# A nanobody against a bacterial glutaredoxin

The surface we are covering belongs to a glutaredoxin family protein from Pseudomonadota. It centres on three consecutive aromatic residues, two tyrosines and a phenylalanine, with glutamates, arginines and stretches of helix around them.

Here is the target: MTTQLTVYTRRGCHLCNEMVQALERLRPELGFQLQDVDIDSDSELRSRYDTRVPVLAAGEVEICYYFLEEARLRAHLGASG

And here is our starting nanobody, 121 residues long: QVQLQESGGGLVQPGGSLRLSCAASGRIPSNAYYSWFRQAPGKEREFVAVARWLGGSTFYADSVQGRFTVSRDDAKNTVYLQMNSLKPEDTAVYYCAIDFPPPGRLGDRYWGQGTQVTVSA

The predicted pose of the binder on its target:
Amino acid sequence: MTTQLTVYTRRGCHLCNEMVQALERLRPELGFQLQDVDIDSDSELRSRYDTRVPVLAAGEVEICYYFLEEARLRAHLGASG
Amino acid sequence: QVQLQESGGGLVQPGGSLRLSCAASGRIPSNAYYSWFRQAPGKEREFVAVARWLGGSTFYADSVQGRFTVSRDDAKNTVYLQMNSLKPEDTAVYYCAIDFPPPGRLGDRYWGQGTQVTVSA
Repeated sequence: MTTQLTVYTRRGCHLCNEMVQALERLRPELGFQLQDVDIDSDSELRSRYDTRVPVLAAGEVEICYYFLEEARLRAHLGASG
Repeated sequence: QVQLQESGGGLVQPGGSLRLSCAASGRIPSNAYYSWFRQAPGKEREFVAVARWLGGSTFYADSVQGRFTVSRDDAKNTVYLQMNSLKPEDTAVYYCAIDFPPPGRLGDRYWGQGTQVTVSA
């Protein structure tokens, strides 16, 4: 089973880049798929996530924001598996 | 509910230092995040720094990296922003925020009302 994860980001967000890079390093081990979504491309996303990026989510469930919380990600993926 | 009150702003000469405080009322979960933003006249609110409430993880905007430091005092339920080597470009109203961790959609976020920092000769 392959879990789809979304990371909500913004252009020029260095913290966002760090989270995406950390997720890509974990992908070979954990096997999830990752979609990067720019919050400024959608007014509802901008309203929801402005000043609070990056956000890691699986569907409607936000796993963590700002920093990758690896333990939470692993717990989410283990619960799915 | 959490209420936040910033203090410690003021007028300072370039190269000077200030320490901002953000006193929180109410319960802060150990896995919350605290952050600082600033807003200069006519500009959008700009990210300054974020840290985990518990643990050592911090992140700073490039413009303040190496000059600003965040910290907190558990006993006083207070977060701090130590600002060193201040520049005129740091002039702004500074806001603190506390983000509660998500379960569900998005955790609660609370903002302070802001404190003015002015850096000029």

Numbering runs sequentially along each chain, with no antibody scheme. Every structure and effect comes from computation, and none from experiment. Each candidate is built on the incumbent, the best design so far, and compared with it.

## CDR1 and CDR3 at the aromatic patch

We begin with Y33H. In CDR1, the binder's Tyr33 rests against the target's Tyr65, Tyr66 and Phe67, hydrogen bonding to Glu69 and the Tyr65 backbone. When histidine is introduced, the predicted complex is far weaker. No reliable pose emerges; perhaps the smaller ring cannot span these partners.

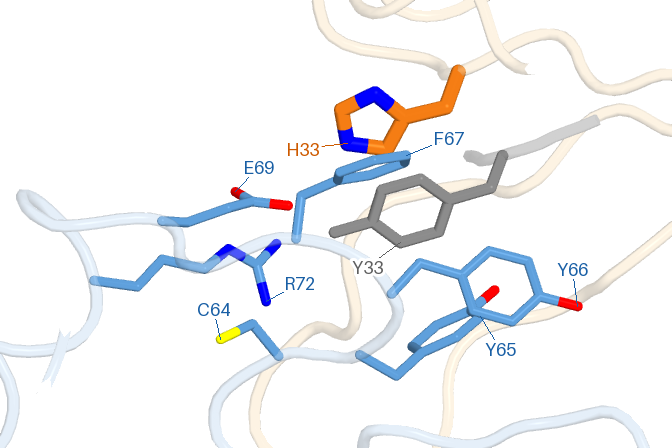
Y33H near the target's Tyr65, Tyr66, Phe67 and Glu69, with the old side chain gray, the new one orange and target residues blue. The close-ups each come from a single predicted structure, whose polar contacts are dashed; the text goes by what most predictions agree on, which may be fewer bonds.

Next is P101R in CDR3, where proline only grazes the target's Tyr65 and Arg72. The binder bearing arginine is predicted to engage more tightly, and becomes the incumbent. Arg101 lies against Tyr65 and forms a salt bridge with Glu69, which apparently outweighs the like charge of nearby Arg72.

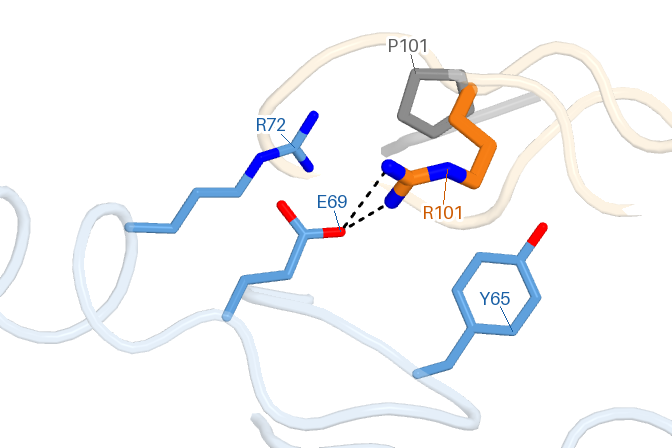
P101R with the target's Tyr65, Glu69 and Arg72.

Now G104F, at a glycine whose backbone hydrogen bonds to that of the target's Glu62. The computed verdict is neutral, so the incumbent stays. Phenylalanine merely brushes Glu62 and the bond goes, suggesting that this bond is dispensable.

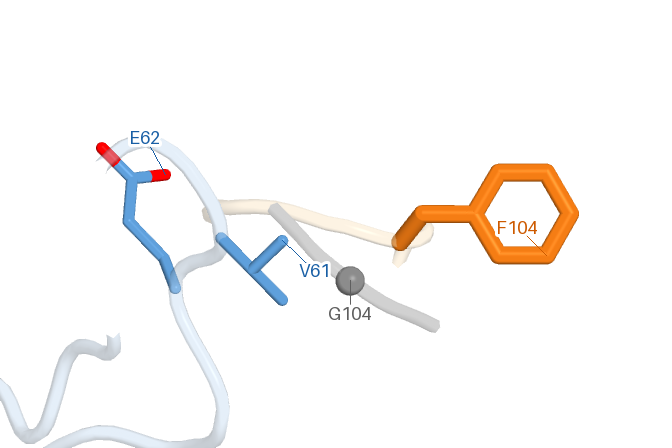
G104F beside the target's Val61 and Glu62.

D99Y replaces a CDR3 aspartate that forms a salt bridge with the target's Arg52 and both touches and hydrogen bonds to Tyr65. For this variant, predicted affinity declines sharply. The model finds no convincing placement, plausibly because tyrosine removes the charge and adds bulk.

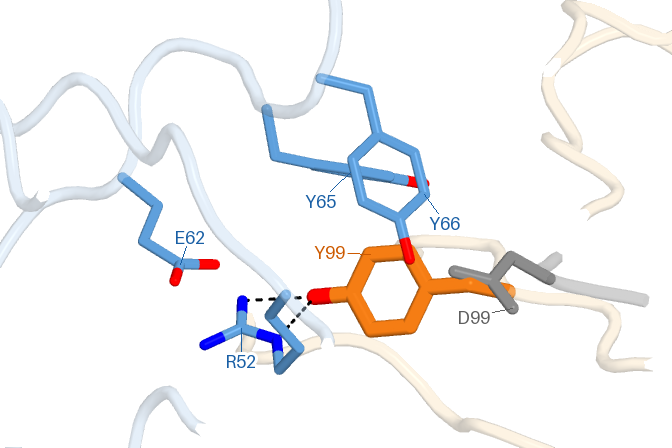
D99Y among the target's Arg52, Glu62, Tyr65 and Tyr66.

## CDR2 and the charged rim

We pair S57H with F59I in CDR2. Ser57 touches the target's Phe67, while Phe59 covers His14, Leu15 and Glu18 on a helix. Per the model, binding moves downward. His57 still meets Phe67, but Ile59 reaches only Leu15 and Phe67, and the binder's Arg52 loses its salt bridge to Glu69. Reduced helix coverage may contribute, though the mutations are not separated.

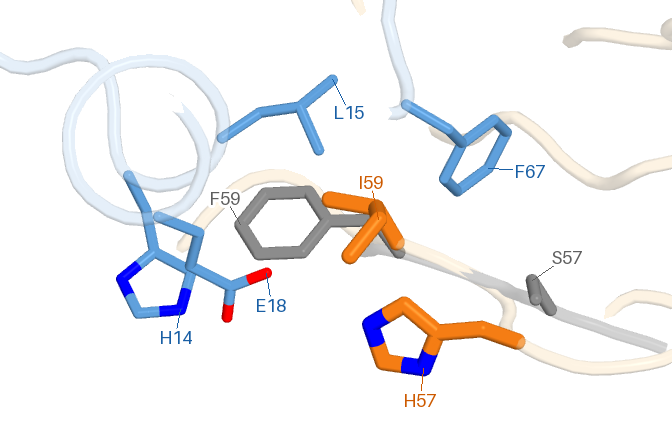
S57H and F59I with the target's His14, Leu15, Glu18 and Phe67.

Then come R52N and R109Q. The binder's Arg52 contacts the target's Phe67 and pairs with Glu69. Its Arg109, in CDR3, hydrogen bonds to Thr51 and Tyr66 while lying against the target's own Arg52. With both mutations, the modelled complex is tighter, and we carry them forward. Asn52 makes no lasting contact; Gln109 keeps Thr51 and the target's Arg52, and framework Trp111 settles against Thr51. Relief of repulsion between arginines is a reasonable explanation, but neither mutation is tested alone.

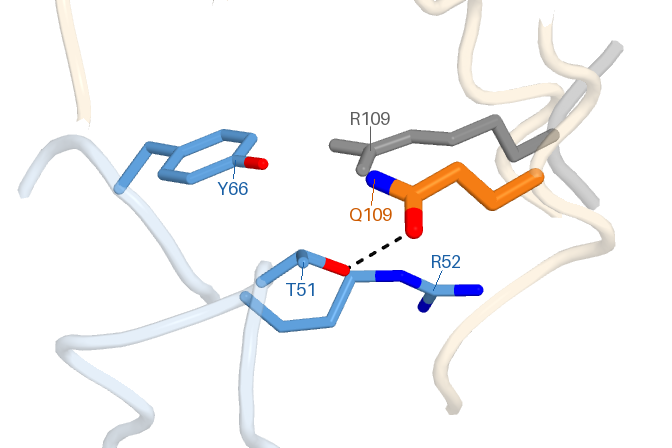
R109Q beside the target's Thr51, Arg52 and Tyr66.

G55R changes a CDR2 glycine with no consistent target contact. This binder is predicted to engage far less tightly than the incumbent. Arg55 does pair with the target's Glu69, but the binder's Arg101 switches to Glu62, and its Leu106 leaves the target's Tyr49 and Arg52. The new salt bridge seems to displace an existing arrangement.

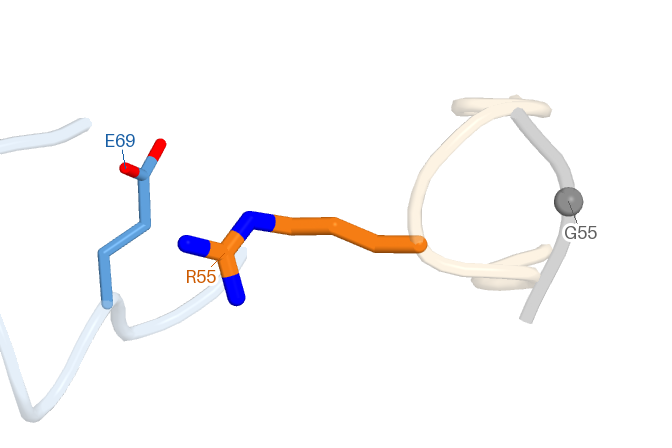
G55R at the target's Glu69, with the old binder laid onto the new pose.

## The CDR3 loop and its neighbours

Consider S57A, L106Q and G107Y together. Ser57 touches the target's Phe67. Leu106 nestles among its Tyr49, Arg52, Glu62 and Tyr65, with a backbone hydrogen bond to Glu62, and Gly107's backbone bonds to its Arg52. The computed verdict is a large loss. Ala57 retains Phe67, Gln106 disengages, and Tyr107 lies on the target's Arg52 and Tyr65. The binder's Asp99 loses its salt bridge and Tyr33 its bond to Tyr65, suggesting a displaced loop.

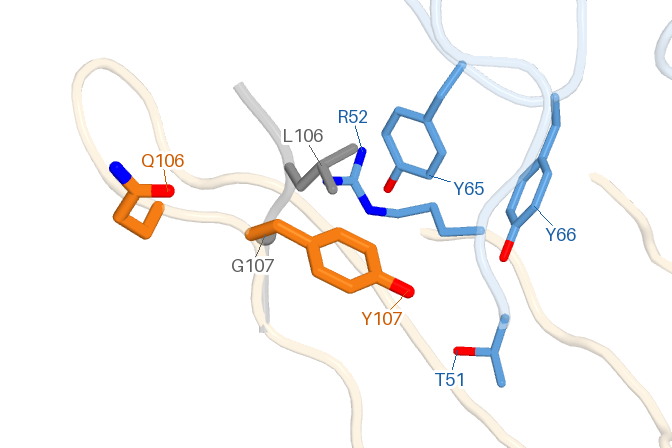
L106Q and G107Y near the target's Thr51, Arg52, Tyr65 and Tyr66, with the old binder laid onto the new pose.

V50F with L106A changes that same leucine and a CDR2 valine that sits against the target's Tyr66 and Phe67. Predicted affinity declines steeply, and no dependable pose is found. Crowding at one position, a cavity at the other, or both could be responsible.

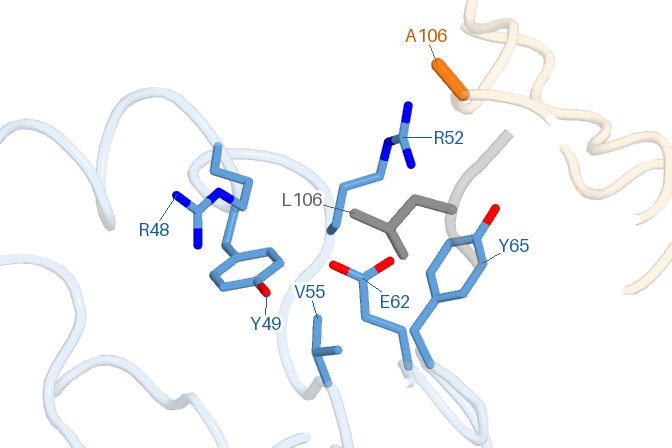
L106A among the target's Tyr49, Arg52, Glu62 and Tyr65, with the variant laid onto the earlier design's pose.

R101L revisits the arginine that touches the target's Tyr65 and pairs with Glu69, close to Arg72. Modelled binding moves far downward. Leucine contacts Tyr65 and Arg72 but cannot form the salt bridge. Since proline also fares worse than arginine, positive charge probably matters here.

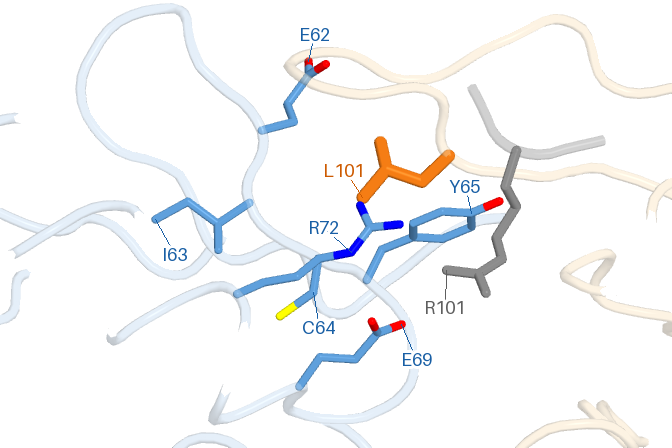
R101L with the target's Tyr65, Glu69 and Arg72.

Now we combine S57N, at the serine beside the target's Phe67, with L106A, at the leucine among its Tyr49, Arg52, Glu62 and Tyr65. The predicted complex is much weaker. Asn57 keeps Phe67, but Ala106 holds nothing steadily, and the binder's Gly107 and Gln109 both lose the target's Arg52. Every candidate replacing Leu106 fares badly, which suggests an anchor, although each carries other mutations.

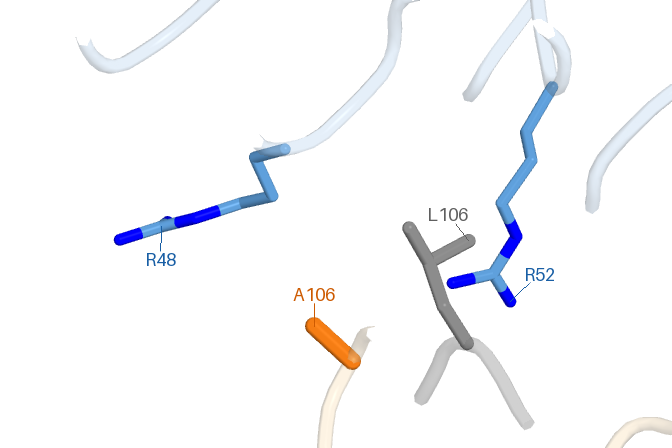
L106A near the target's Arg48 and Arg52, with the old binder laid onto the new pose.

P103Q, R105N and G107W all fall in CDR3. Pro103 and Arg105 skim the target's Arg72 and Glu62, respectively, while Gly107's backbone bonds to its Arg52. This binder is expected to engage far less tightly. Gln103 and Asn105 offer little contact, whereas Trp107 lies on the target's Arg52 and Tyr65, hydrogen bonding to the latter. As with Tyr107, the binder's Asp99 salt bridge and Tyr33 bond to Tyr65 disappear, so a large ring here probably pushes its neighbours aside.

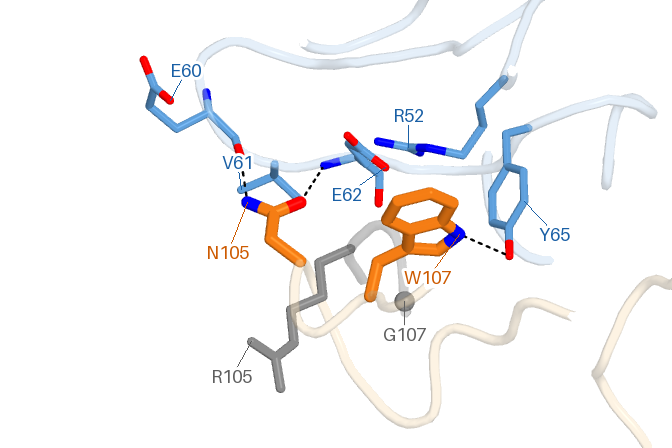
G107W and R105N near the target's Arg52, Glu60, Glu62 and Tyr65.

## The aromatic patch and its edges

Take Y33F with F59L. Tyr33 covers the target's aromatic trio and bonds to Glu69 and the Tyr65 backbone; Phe59 meets His14, Leu15, Glu18 and Phe67. The model's verdict is a loss. Phe33 preserves the packing without either hydrogen bond, and Leu59, like isoleucine earlier, reaches only Leu15 and Phe67. Either shortfall could explain it.

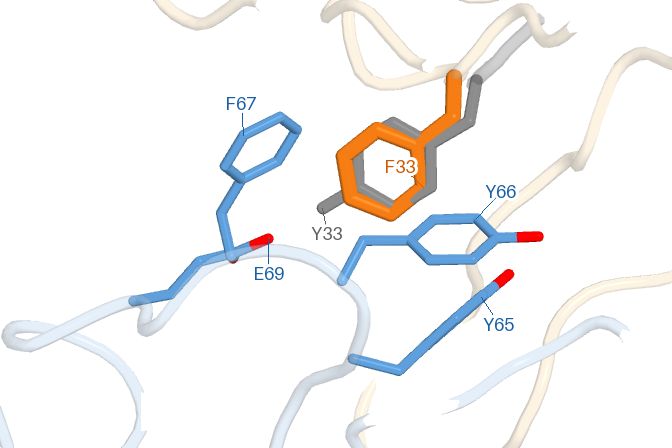
Y33F against the target's Tyr65, Tyr66, Phe67 and Glu69.

Next are S57F, G104Q and Q109E. Ser57 touches the target's Phe67, Gly104 now just brushes Val61, Glu62 and Arg72, and Gln109 bonds to Thr51 while resting on the target's Arg52. Predicted affinity declines sharply. With no trustworthy pose, contacts cannot tell us why, even though glutamate beside arginine looks attractive on paper.

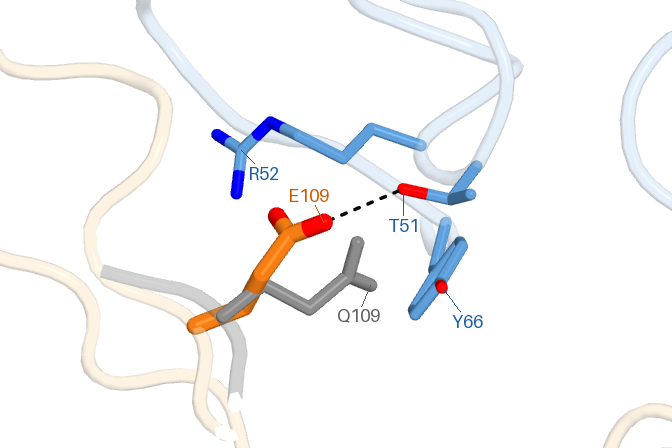
Q109E beside the target's Thr51, Arg52 and Tyr66.

N52P, F100G and R101P change two binder residues without stable contacts, plus the arginine that meets the target's Tyr65 and Glu69. Per the model, binding moves far downward. Pro52 reaches Phe67 and Gly100's backbone bonds to Tyr65, but Pro101 gives up the salt bridge, and the binder's Tyr33 loses its bond to Tyr65. The missing charge is a likely contributor, given R101L.

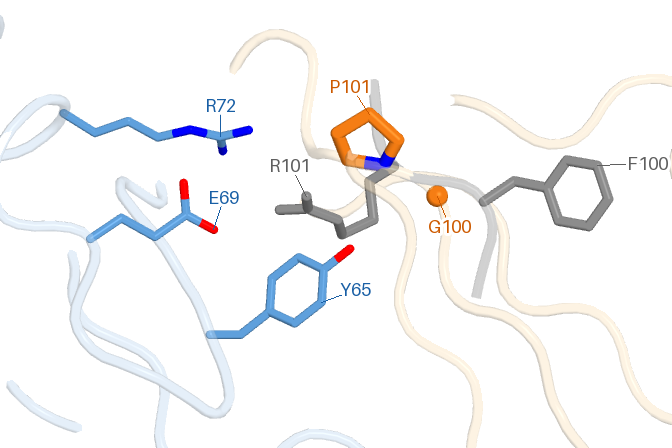
R101P and F100G near the target's Tyr65, Glu69 and Arg72.

Y33D and G104D replace the tyrosine on the target's aromatic patch and the glycine skimming its Val61, Glu62 and Arg72. The predicted complex is far weaker, with no credible pose. Both aspartates would introduce negative charge near target glutamates, and Asp33 also sacrifices the ring, so several causes are possible.

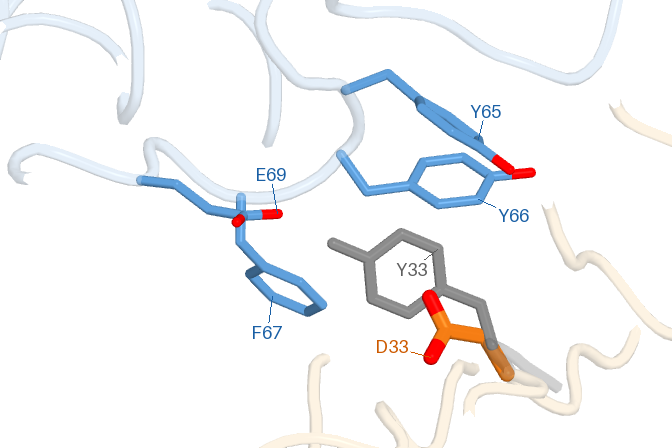
Y33D near the target's Tyr65, Tyr66, Phe67 and Glu69, with the variant laid onto the earlier design's pose.

D108N alters a CDR3 aspartate in only glancing contact with the target's Arg52. The binder bearing asparagine is predicted to engage less tightly. The contact stays marginal and does not explain the decline; longer-range attraction to the arginine may be lost.

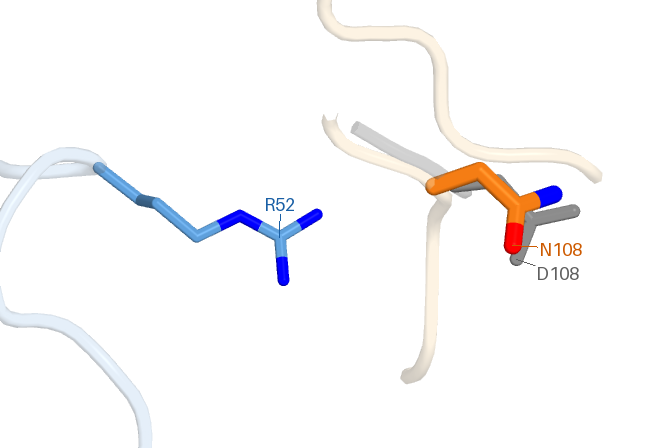
D108N near the target's Arg52.

Now W53F, S57R and F100N. The binder's Trp53 and Phe100 have no persistent target contact, while Ser57 touches the target's Phe67. The computed verdict is a gain, and this candidate becomes the incumbent. Phe53 and Asn100 remain unengaged, but Arg57 keeps Phe67 and adds a hydrogen bond to the Leu68 backbone. The binder's Gly107 gains a backbone bond to Tyr65, while Arg101 stops packing there. Arginine's reach may help, though credit belongs to the three mutations jointly.

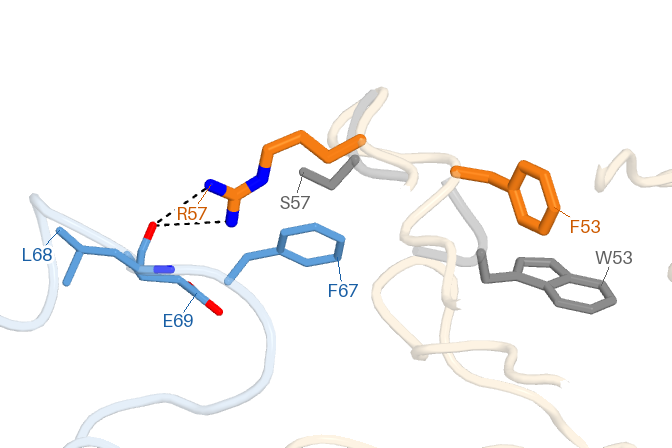
S57R and W53F near the target's Phe67, Leu68 and Glu69.

## What this target wants

The best design carries R52N, W53F, S57R, F100N, P101R and R109Q. Its modelled interface is confident, and it is predicted to bind far better than the start.

Its sequence is: QVQLQESGGGLVQPGGSLRLSCAASGRIPSNAYYSWFRQAPGKEREFVAVANFLGGRTFYADSVQGRFTVSRDDAKNTVYLQMNSLKPEDTAVYYCAIDNRPPGRLGDQYWGQGTQVTVSA

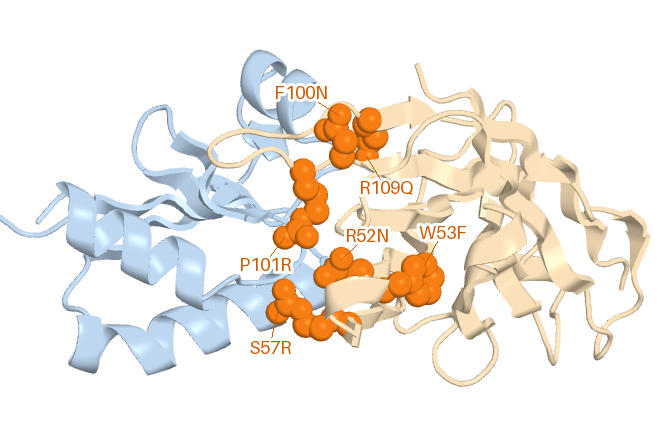
The whole final complex, with the target pale blue, the binder pale orange and side chains differing from the start as orange spheres.

The predictions favor covering the target's Tyr65, Tyr66 and Phe67 with a tyrosine at binder position 33, offering both ring and hydroxyl, supported by Val50. They favor Asp99 opposite the target's Arg52, a single Arg101 paired with Glu69, and an acidic residue at 108.

Evidence from combined mutations is less direct. It favors an aromatic Phe59 across the target's His14 helix, a hydrophobic Leu106 beside its Tyr49, and a small Gly107. Neutral Gln109 near the target's Arg52 and long Arg57 reaching its Leu68 backbone each belong to a favorable combination.

The predictions argue against shrinking Tyr33 or Leu106, placing large rings at 99 or 107, and adding an arginine at 55 to compete for the target's Glu69. On this surface, they favor new contacts that leave the existing CDR3 network in place.